Scientist: The target is peptide methionine sulfoxide reductase MsrB: MLTRRFILFSGAACLAGGTGLLSLLSKTAWQAHAASGNFPFALDDDEWRKRLTAQQYAILRRHGTERPYSSALNNEKRRGIFVCAGCEKELFSSTTKYDSRTGWPSFWMPISKEAVGESRDTSYGMVRTEIHCAYCGGHLGHVFNDGPPPTGLRYCMNGDAMLFKPFDS

The starting minibinder is: MSKEEFLERLEKKFKSRGNPGGIIFVNEKHLELLSKVIEEYEKNPNSEEYKKLKEEFRRVMMEKWGKNGEAIVKFIEEELKKQ

Backbone model:
Amino acid sequence: MLTRRFILFSGAACLAGGTGLLSLLSKTAWQAHAASGNFPFALDDDEWRKRLTAQQYAILRRHGTERPYSSALNNEKRRGIFVCAGCEKELFSSTTKYDSRTGWPSFWMPISKEAVGESRDTSYGMVRTEIHCAYCGGHLGHVFNDGPPPTGLRYCMNGDAMLFKPFDS
Amino acid sequence: MSKEEFLERLEKKFKSRGNPGGIIFVNEKHLELLSKVIEEYEKNPNSEEYKKLKEEFRRVMMEKWGKNGEAIVKFIEEELKKQ
Repeated sequence: MLTRRFILFSGAACLAGGTGLLSLLSKTAWQAHAASGNFPFALDDDEWRKRLTAQQYAILRRHGTERPYSSALNNEKRRGIFVCAGCEKELFSSTTKYDSRTGWPSFWMPISKEAVGESRDTSYGMVRTEIHCAYCGGHLGHVFNDGPPPTGLRYCMNGDAMLFKPFDS
Repeated sequence: MSKEEFLERLEKKFKSRGNPGGIIFVNEKHLELLSKVIEEYEKNPNSEEYKKLKEEFRRVMMEKWGKNGEAIVKFIEEELKKQ
């Protein structure tokens, strides 16, 4: 079952794109926002709308993407921690942040293995790995294999999905 | 090469933003274990002690960072071999 479902896909992703549609799956906009939907921090949609600004909501709950170079966090260079704007779960340390020249805040690793979750995203005719907050399910961005050592990964995140907490402010 | 020189080289390659210890060096216990791994590698990279220390370091890194921790351990091992 999916609504647009969906929440997700378990992965289903299973297969092939095409596979079987999935059975049963569905035709609506996949509800990949909230991959699966079973997260420790859950609010009703009305509560999310009250808690978040319109831009934060559009990204975290509706899978929006900010324009490149639009978030102040793209140029954030202070030491500190980036947290989910929806639930304040810690997501990335400044020590893994680097300038990818893409116009979005980029990191080569999350702050812990529990910080983020992944789902498959087949939008725009390509397959990408979507990254969301593991605590509330809010959409953050995508991860790519073109990052720097030591992981080779680029976690390409929407700055407006996060808040920055500097160590020395 | 000294342990300190090796650690400095790793930090430069990690694109860290000048935080001593980087992400893997933020935890003092991880740094101590890595130091033992480096020292034992320099004594004898085929020793059972090195193999045990490396596996312990791998376990700790995987506990904290999952597959990214394993990627870091592999990267460090390859850097050790370049000495």

All structures and effects on binding here are computed, not measured.

What's the likely effect of P20E/N68H/F75Y on the binder?

Colleague: Likely no real change in binding, so the starting design remains our baseline. In helix 4, His68 keeps Asn68's hydrogen bond to target Tyr155 and its contacts with Met109 and Thr151, adding packing against Pro110 and Tyr155. Tyr75 rests on target Pro149 and Pro150, as Phe75 did. Loop residue 20 only grazes the target either way. The binder shifts, bringing its Arg17 against target Tyr98, but the added contacts yield no net benefit.

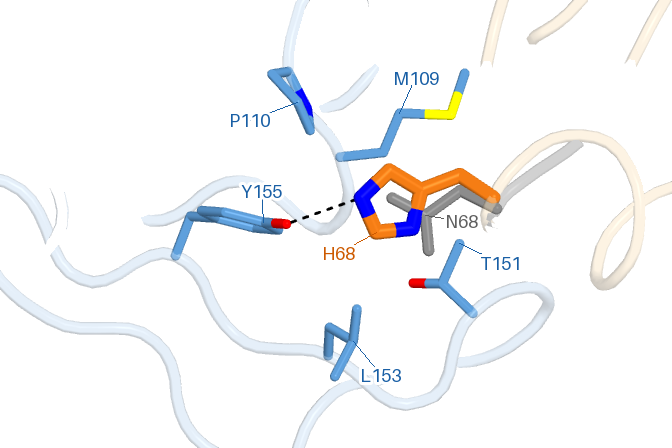
N68H near target Met109, Pro110 and Tyr155, with the old side chain gray, the new one orange and target residues blue. Throughout, dashed lines are the polar contacts of just the one model drawn; a bond that most other predictions lack is treated as absent in the text.

Scientist: Would F14P/R17K count as affinity-maturing?

Colleague: No, predicted affinity erodes sharply, and no reliable bound arrangement emerges. In helix 1 of the baseline, Phe14 lies against target Pro150 and its backbone hydrogen-bonds to Trp108, while binder Arg17 makes only glancing contacts. Proline removes the aromatic ring and may distort the helix, though its effect can't be separated from that of R17K.

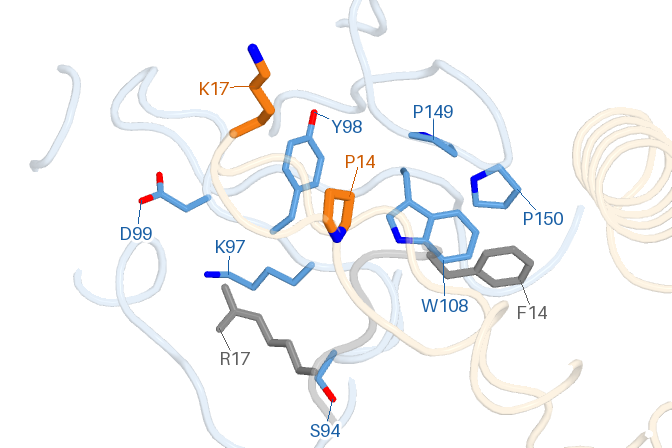
F14P/R17K overlaid on the baseline pose, near target Tyr98, Trp108 and Pro150.

Scientist: Does the M62T/A71I variant bind more tightly than the baseline?

Colleague: No, binding is predicted to be much weaker, with the binder's placement uncertain. Met62 in helix 3 only brushes target Lys113, and Ala71 in helix 4 skims target Pro150 and Thr151, so lost contacts explain little. Both replacements are beta-branched, which could strain the helices, and isoleucine may crowd the target loop.

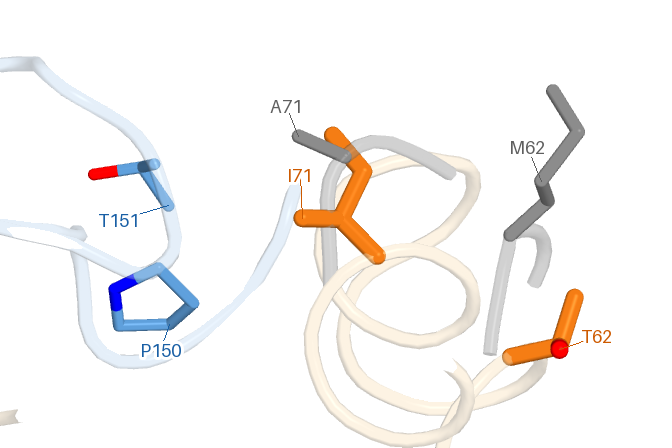
M62T/A71I, with target Pro150 and Thr151.

Scientist: Is A71I/I72F expected to enhance or reduce affinity?

Colleague: It's expected to reduce it greatly, leaving no well-defined complex. Binder Ile72, in helix 4, normally sits against target Met109 and Pro150. Enlarging two adjacent side chains may overfill that hydrophobic contact, though either mutation could be responsible.

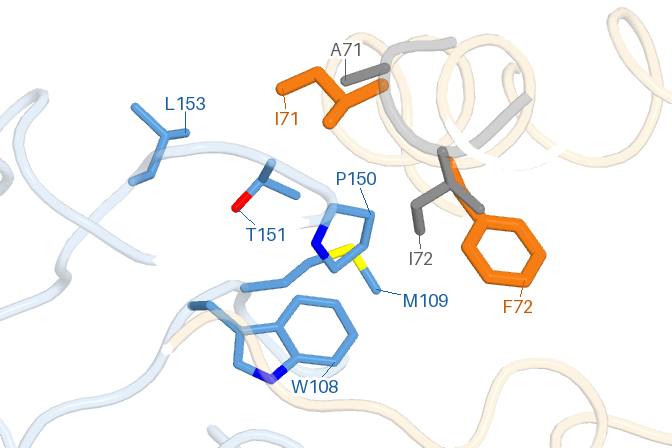
A71I/I72F overlaid on the baseline pose, near target Met109, Pro150 and Thr151.

Scientist: Would you class binding after W65Q/F75I as increased, decreased or unchanged?

Colleague: Heavily decreased, in the prediction, and the binder can't be placed with confidence. Trp65 in helix 3 both leans on target Met109 and hydrogen-bonds to the backbone of Ile111. Binder Phe75 covers target Pro149 and Pro150. Glutamine and isoleucine probably can't replace the broad, flat surfaces of those rings.

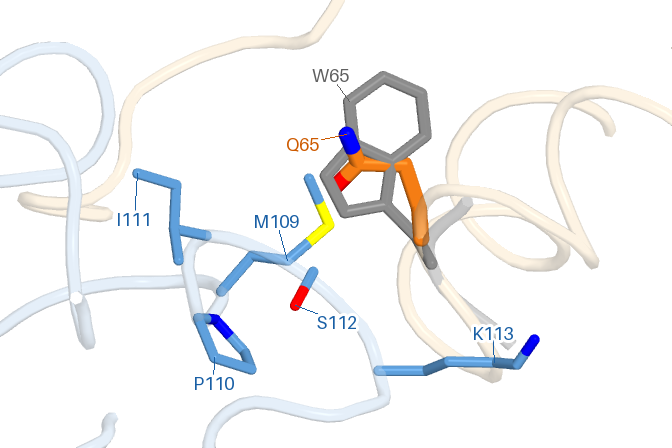
W65Q overlaid on the baseline pose, near target Met109, Ile111 and Ser112.

Scientist: Does the K64I/I72A variant lose or gain affinity?

Colleague: It loses a great deal of predicted affinity and has no dependable pose. Lys64 in helix 3 makes a backbone-to-backbone hydrogen bond with target Lys113, which isoleucine could in principle keep. Alanine at binder position 72 removes most of the side chain that meets target Met109 and Pro150. That seems the likelier cause, but it isn't isolated.

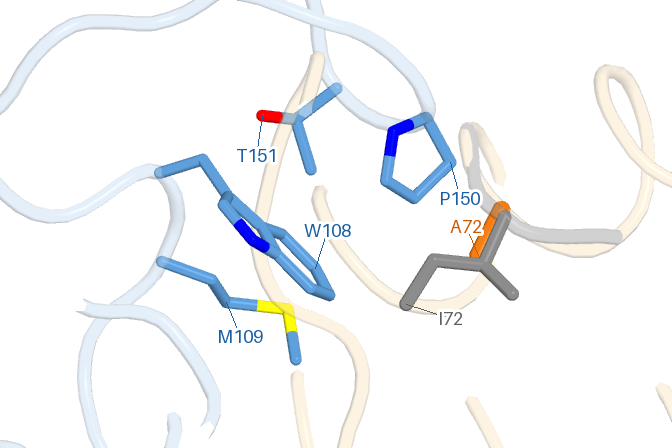
I72A overlaid on the baseline pose, near target Met109 and Pro150.

Scientist: What's the likely effect of I24E/A71S/F75Y?

Colleague: Likely a gain in binding, and this variant becomes the baseline. Ile24, in a binder loop, had no consistent target contact, whereas Glu24 forms a salt bridge with target Arg79. Next door, binder Phe25 now meets target Met109. Ser71 remains marginal, and Tyr75 keeps the contacts with the two target prolines. The new charge pair is the most plausible source of the gain, although three mutations arrive together.

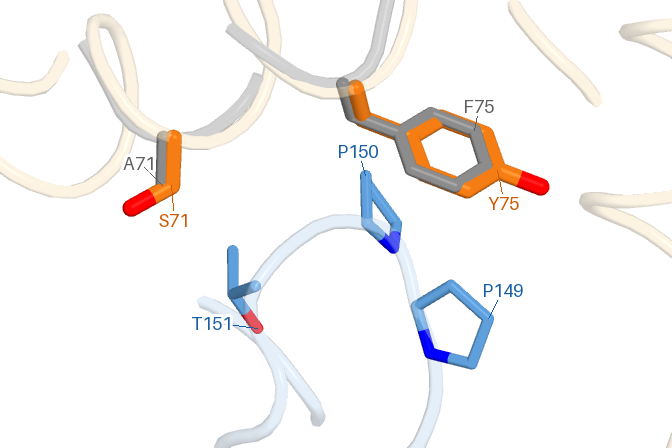
A71S and F75Y, with target Pro149, Pro150 and Thr151.

Scientist: Would P20E/N68H/S71A be considered affinity-maturing?

Colleague: Yes, predicted affinity rises markedly, making this the new baseline. His68 retains the hydrogen bond to target Tyr155 and packing against Met109, while trading Thr151 for Pro110. Binder position 20 gives up its contact with target Ser94 and just brushes Lys97, and the restored Ala71 grazes target Pro150.

This design differs from the earlier P20E/N68H/F75Y variant only by I24E. That variant made no headway, so Glu24 matters in this combination, perhaps by anchoring a pose in which the other mutations can help.

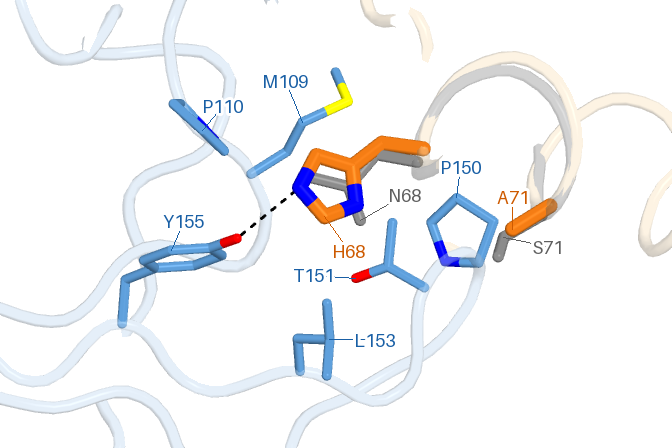
N68H and S71A, with target Met109, Pro110, Pro150 and Tyr155.

Scientist: Does F14P/H68Q/Y75L bind more tightly than that baseline?

Colleague: No, modelled binding is far weaker, with no convincing docked arrangement. The binder loses three rings: Phe14 against target Pro150, His68 against target Met109 and Pro110, and Tyr75 against target Pro149 and Pro150. The hydrogen bond to target Tyr155 is also at risk. F14P has now featured in two large losses, but never alone.

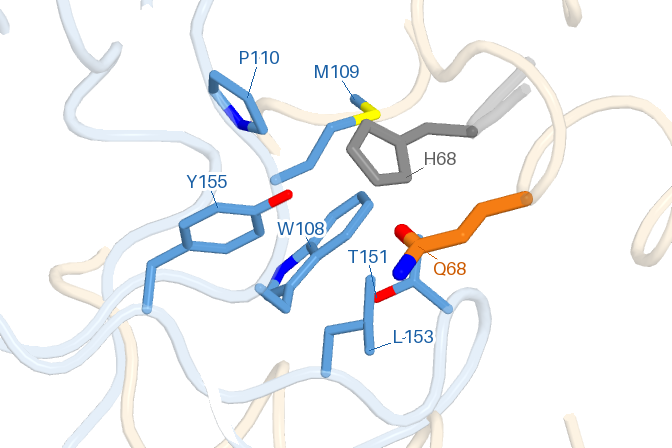
H68Q overlaid on the baseline pose, near target Met109, Pro110 and Tyr155.

Scientist: Should F14Y/R17K/E24K be affinity-enhancing or affinity-reducing?

Colleague: It's expected to be strongly reducing, and the pose becomes uncertain. Binder Glu24 pairs with target Arg79 and contacts Thr95, so lysine would put like charges together. In this baseline, binder Arg17 hydrogen-bonds to the backbone of target Asp146 and Gly147 and lies against Pro148. Lysine may not reproduce those bonds, while Tyr14 adds a hydroxyl near target Pro150. Any of the three could contribute.

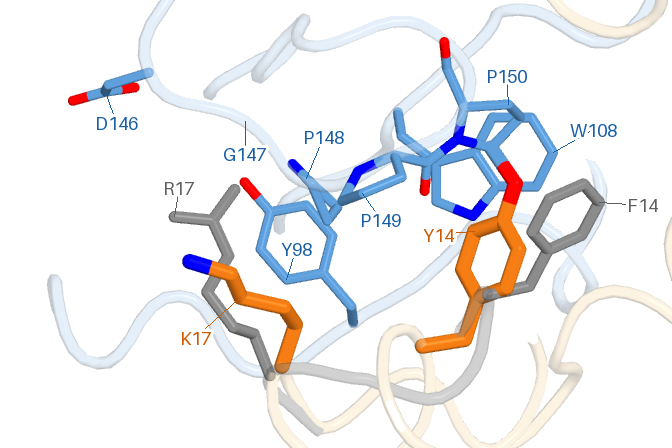
F14Y and R17K, with target Asp146, Gly147, Pro148 and Pro150.

Scientist: Is binding increased, decreased or unchanged with E20Y/E24R/I72Y?

Colleague: Predicted binding is greatly decreased, and there's no trustworthy complex to inspect. Binder Glu20 had little contact to lose. Arg24, however, would face target Arg79 with the same charge, and Tyr72 puts a bulky ring where isoleucine fitted against target Met109 and Pro150. Repulsion and crowding are both plausible, and both agree with the earlier variants.

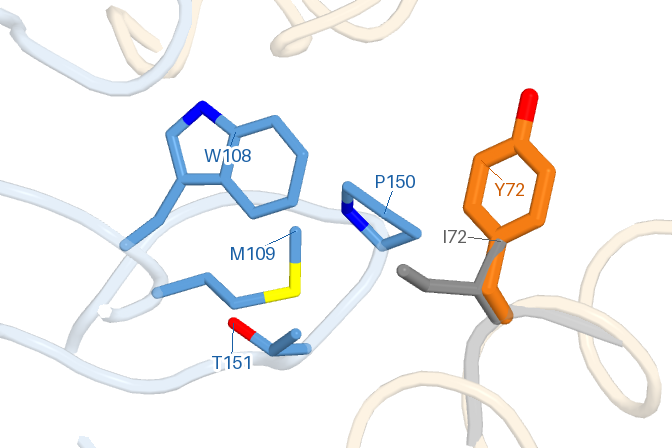
I72Y overlaid on the baseline pose, near target Trp108, Met109 and Pro150.

Scientist: Does E20D/E24D/G66L lose affinity or gain it?

Colleague: It's predicted to lose substantially, with no clear binding mode. Asp24 keeps the negative charge but is one carbon shorter, so it may struggle to reach target Arg79. Binder Glu20 and Gly66 only skim target Lys97 and Lys113, respectively. Still, Gly66 links helices 3 and 4, and leucine may not suit that turn, so the loss can't be pinned on aspartate.

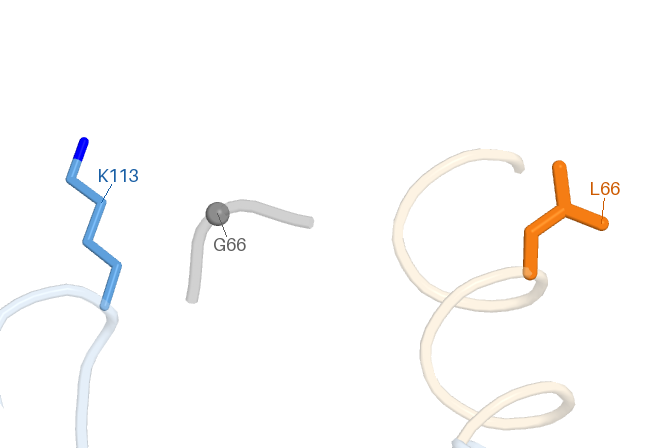
G66L overlaid on the baseline pose, near target Lys113.

Scientist: What effect is V26L/E28D likely to have?

Colleague: Likely a gain in binding, and both mutations join the baseline. Neither binder position, 26 in the loop or 28 in helix 2, makes sustained contact with the target before or after. Elsewhere, binder Trp65 picks up packing against target Ser112. A subtle adjustment of the fold is possible, but the mutated residues' contacts don't explain the gain.

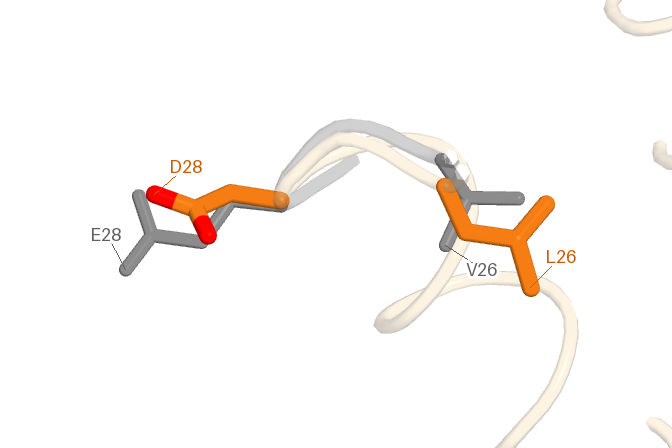
V26L/E28D, with no target residue close enough to be drawn.

Scientist: Would N19D/F25L/Y75F mature affinity?

Colleague: No, computed affinity falls steeply. Asn19, in the binder loop, hydrogen-bonds to target Trp108 and the backbone of Pro149, and nestles against Trp108 and Pro148. Asp19 holds none of these contacts, perhaps because its side chain can't donate hydrogen bonds. Leu25 keeps target Trp108 but exchanges Met109 for Thr95 and Thr96, while Phe75 still covers both prolines. The pose shifts too: despite some new contacts, binder Glu24, Trp65 and Ile72 lose their packing with target Thr95, Ser112 and Thr151, respectively.

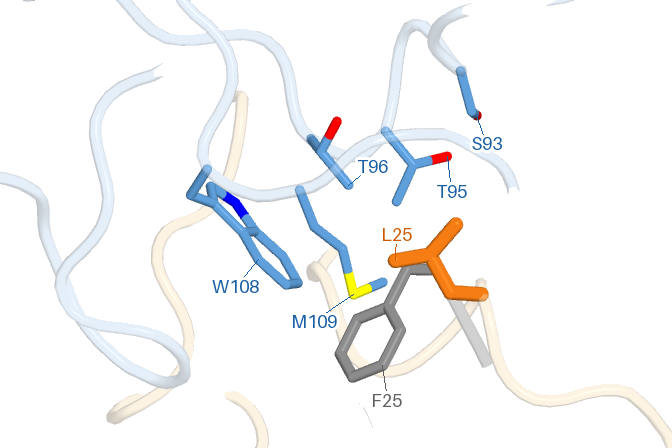
F25L, with target Thr95, Thr96, Trp108 and Met109.

Scientist: Does G21S/F25Y bind the target more tightly than the baseline?

Colleague: No, it's predicted to bind much more weakly. Where binder Gly21 hardly reached target Thr95, Ser21 presses against it and hydrogen-bonds to its backbone. Tyr25 keeps Phe25's contacts with target Trp108 and Met109, and binder Trp65 loses target Ser112. Those changes don't account for so large a drop. The loop may need glycine's flexibility, or the tyrosine hydroxyl may be costly to bury.

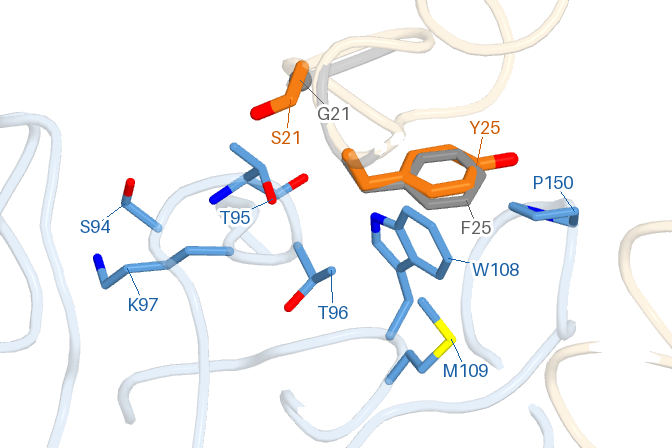
G21S/F25Y, with target Thr95, Trp108 and Met109.

Scientist: Is N19D/G21P/K64R expected to enhance or reduce affinity?

Colleague: It's expected to reduce it. Asp19 again loses asparagine's network, and Pro21 has no lasting target contact. Arg64 keeps the backbone bond with target Lys113 and adds a hydrogen bond to the backbone of Ile111. Binder Lys15 also gains contacts with target Tyr98, Trp108 and Pro148. These additions may partly compensate, since the loss is smaller than in the other N19D variant.

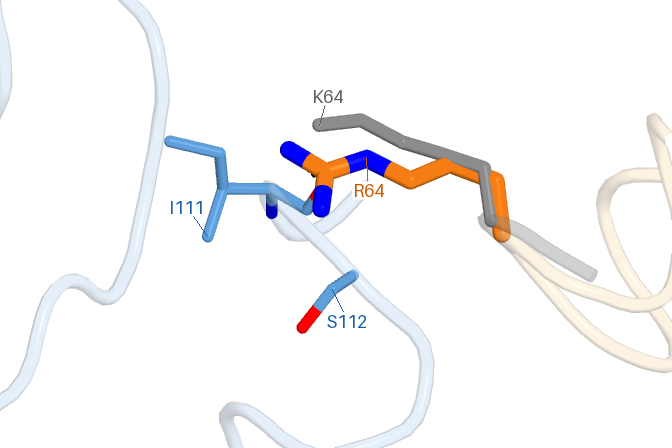
K64R, with target Ile111 and Ser112.

Scientist: Which design comes out best overall?

Colleague: The one carrying P20E/I24E/V26L/E28D/N68H/F75Y. It's predicted to bind far better than the start, with a confidently modelled interface. Its sequence is: MSKEEFLERLEKKFKSRGNEGGIEFLNDKHLELLSKVIEEYEKNPNSEEYKKLKEEFRRVMMEKWGKHGEAIVKYIEEELKKQ

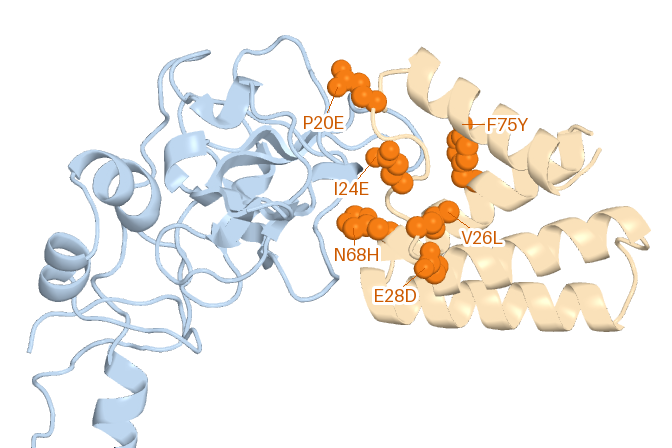
The whole final complex, with the target pale blue, the binder pale orange and side chains that differ from the start as orange spheres.

Scientist: What does this target want from a binder?

Colleague: The predictions favor hydrophobic and aromatic cover over two target patches. On Trp108, Met109 and Pro110, the binder uses Phe25, Trp65 and His68, with the last two also hydrogen-bonding to the target's Ile111 backbone and Tyr155, respectively. On target Pro149 and Pro150, it uses the rings of Phe14 and Tyr75, helped by Arg17. A medium-sized aliphatic residue, binder Ile72, bridges the patches.

They also favor polar anchors: glutamate at binder position 24 for target Arg79, asparagine at 19 for target Trp108 and the Pro149 backbone, and a backbone hydrogen bond from position 64 to target Lys113.

In the binder, they argue against a positive charge at 24, aspartate at 19, proline at 14, extra bulk at 66 or 71, resizing Ile72, and removing the interface rings. Those mutations all came with others, so each warning is an inference. Even a variant that adds a hydrogen bond can lose predicted affinity, so a new contact is best judged by how the whole interface fares.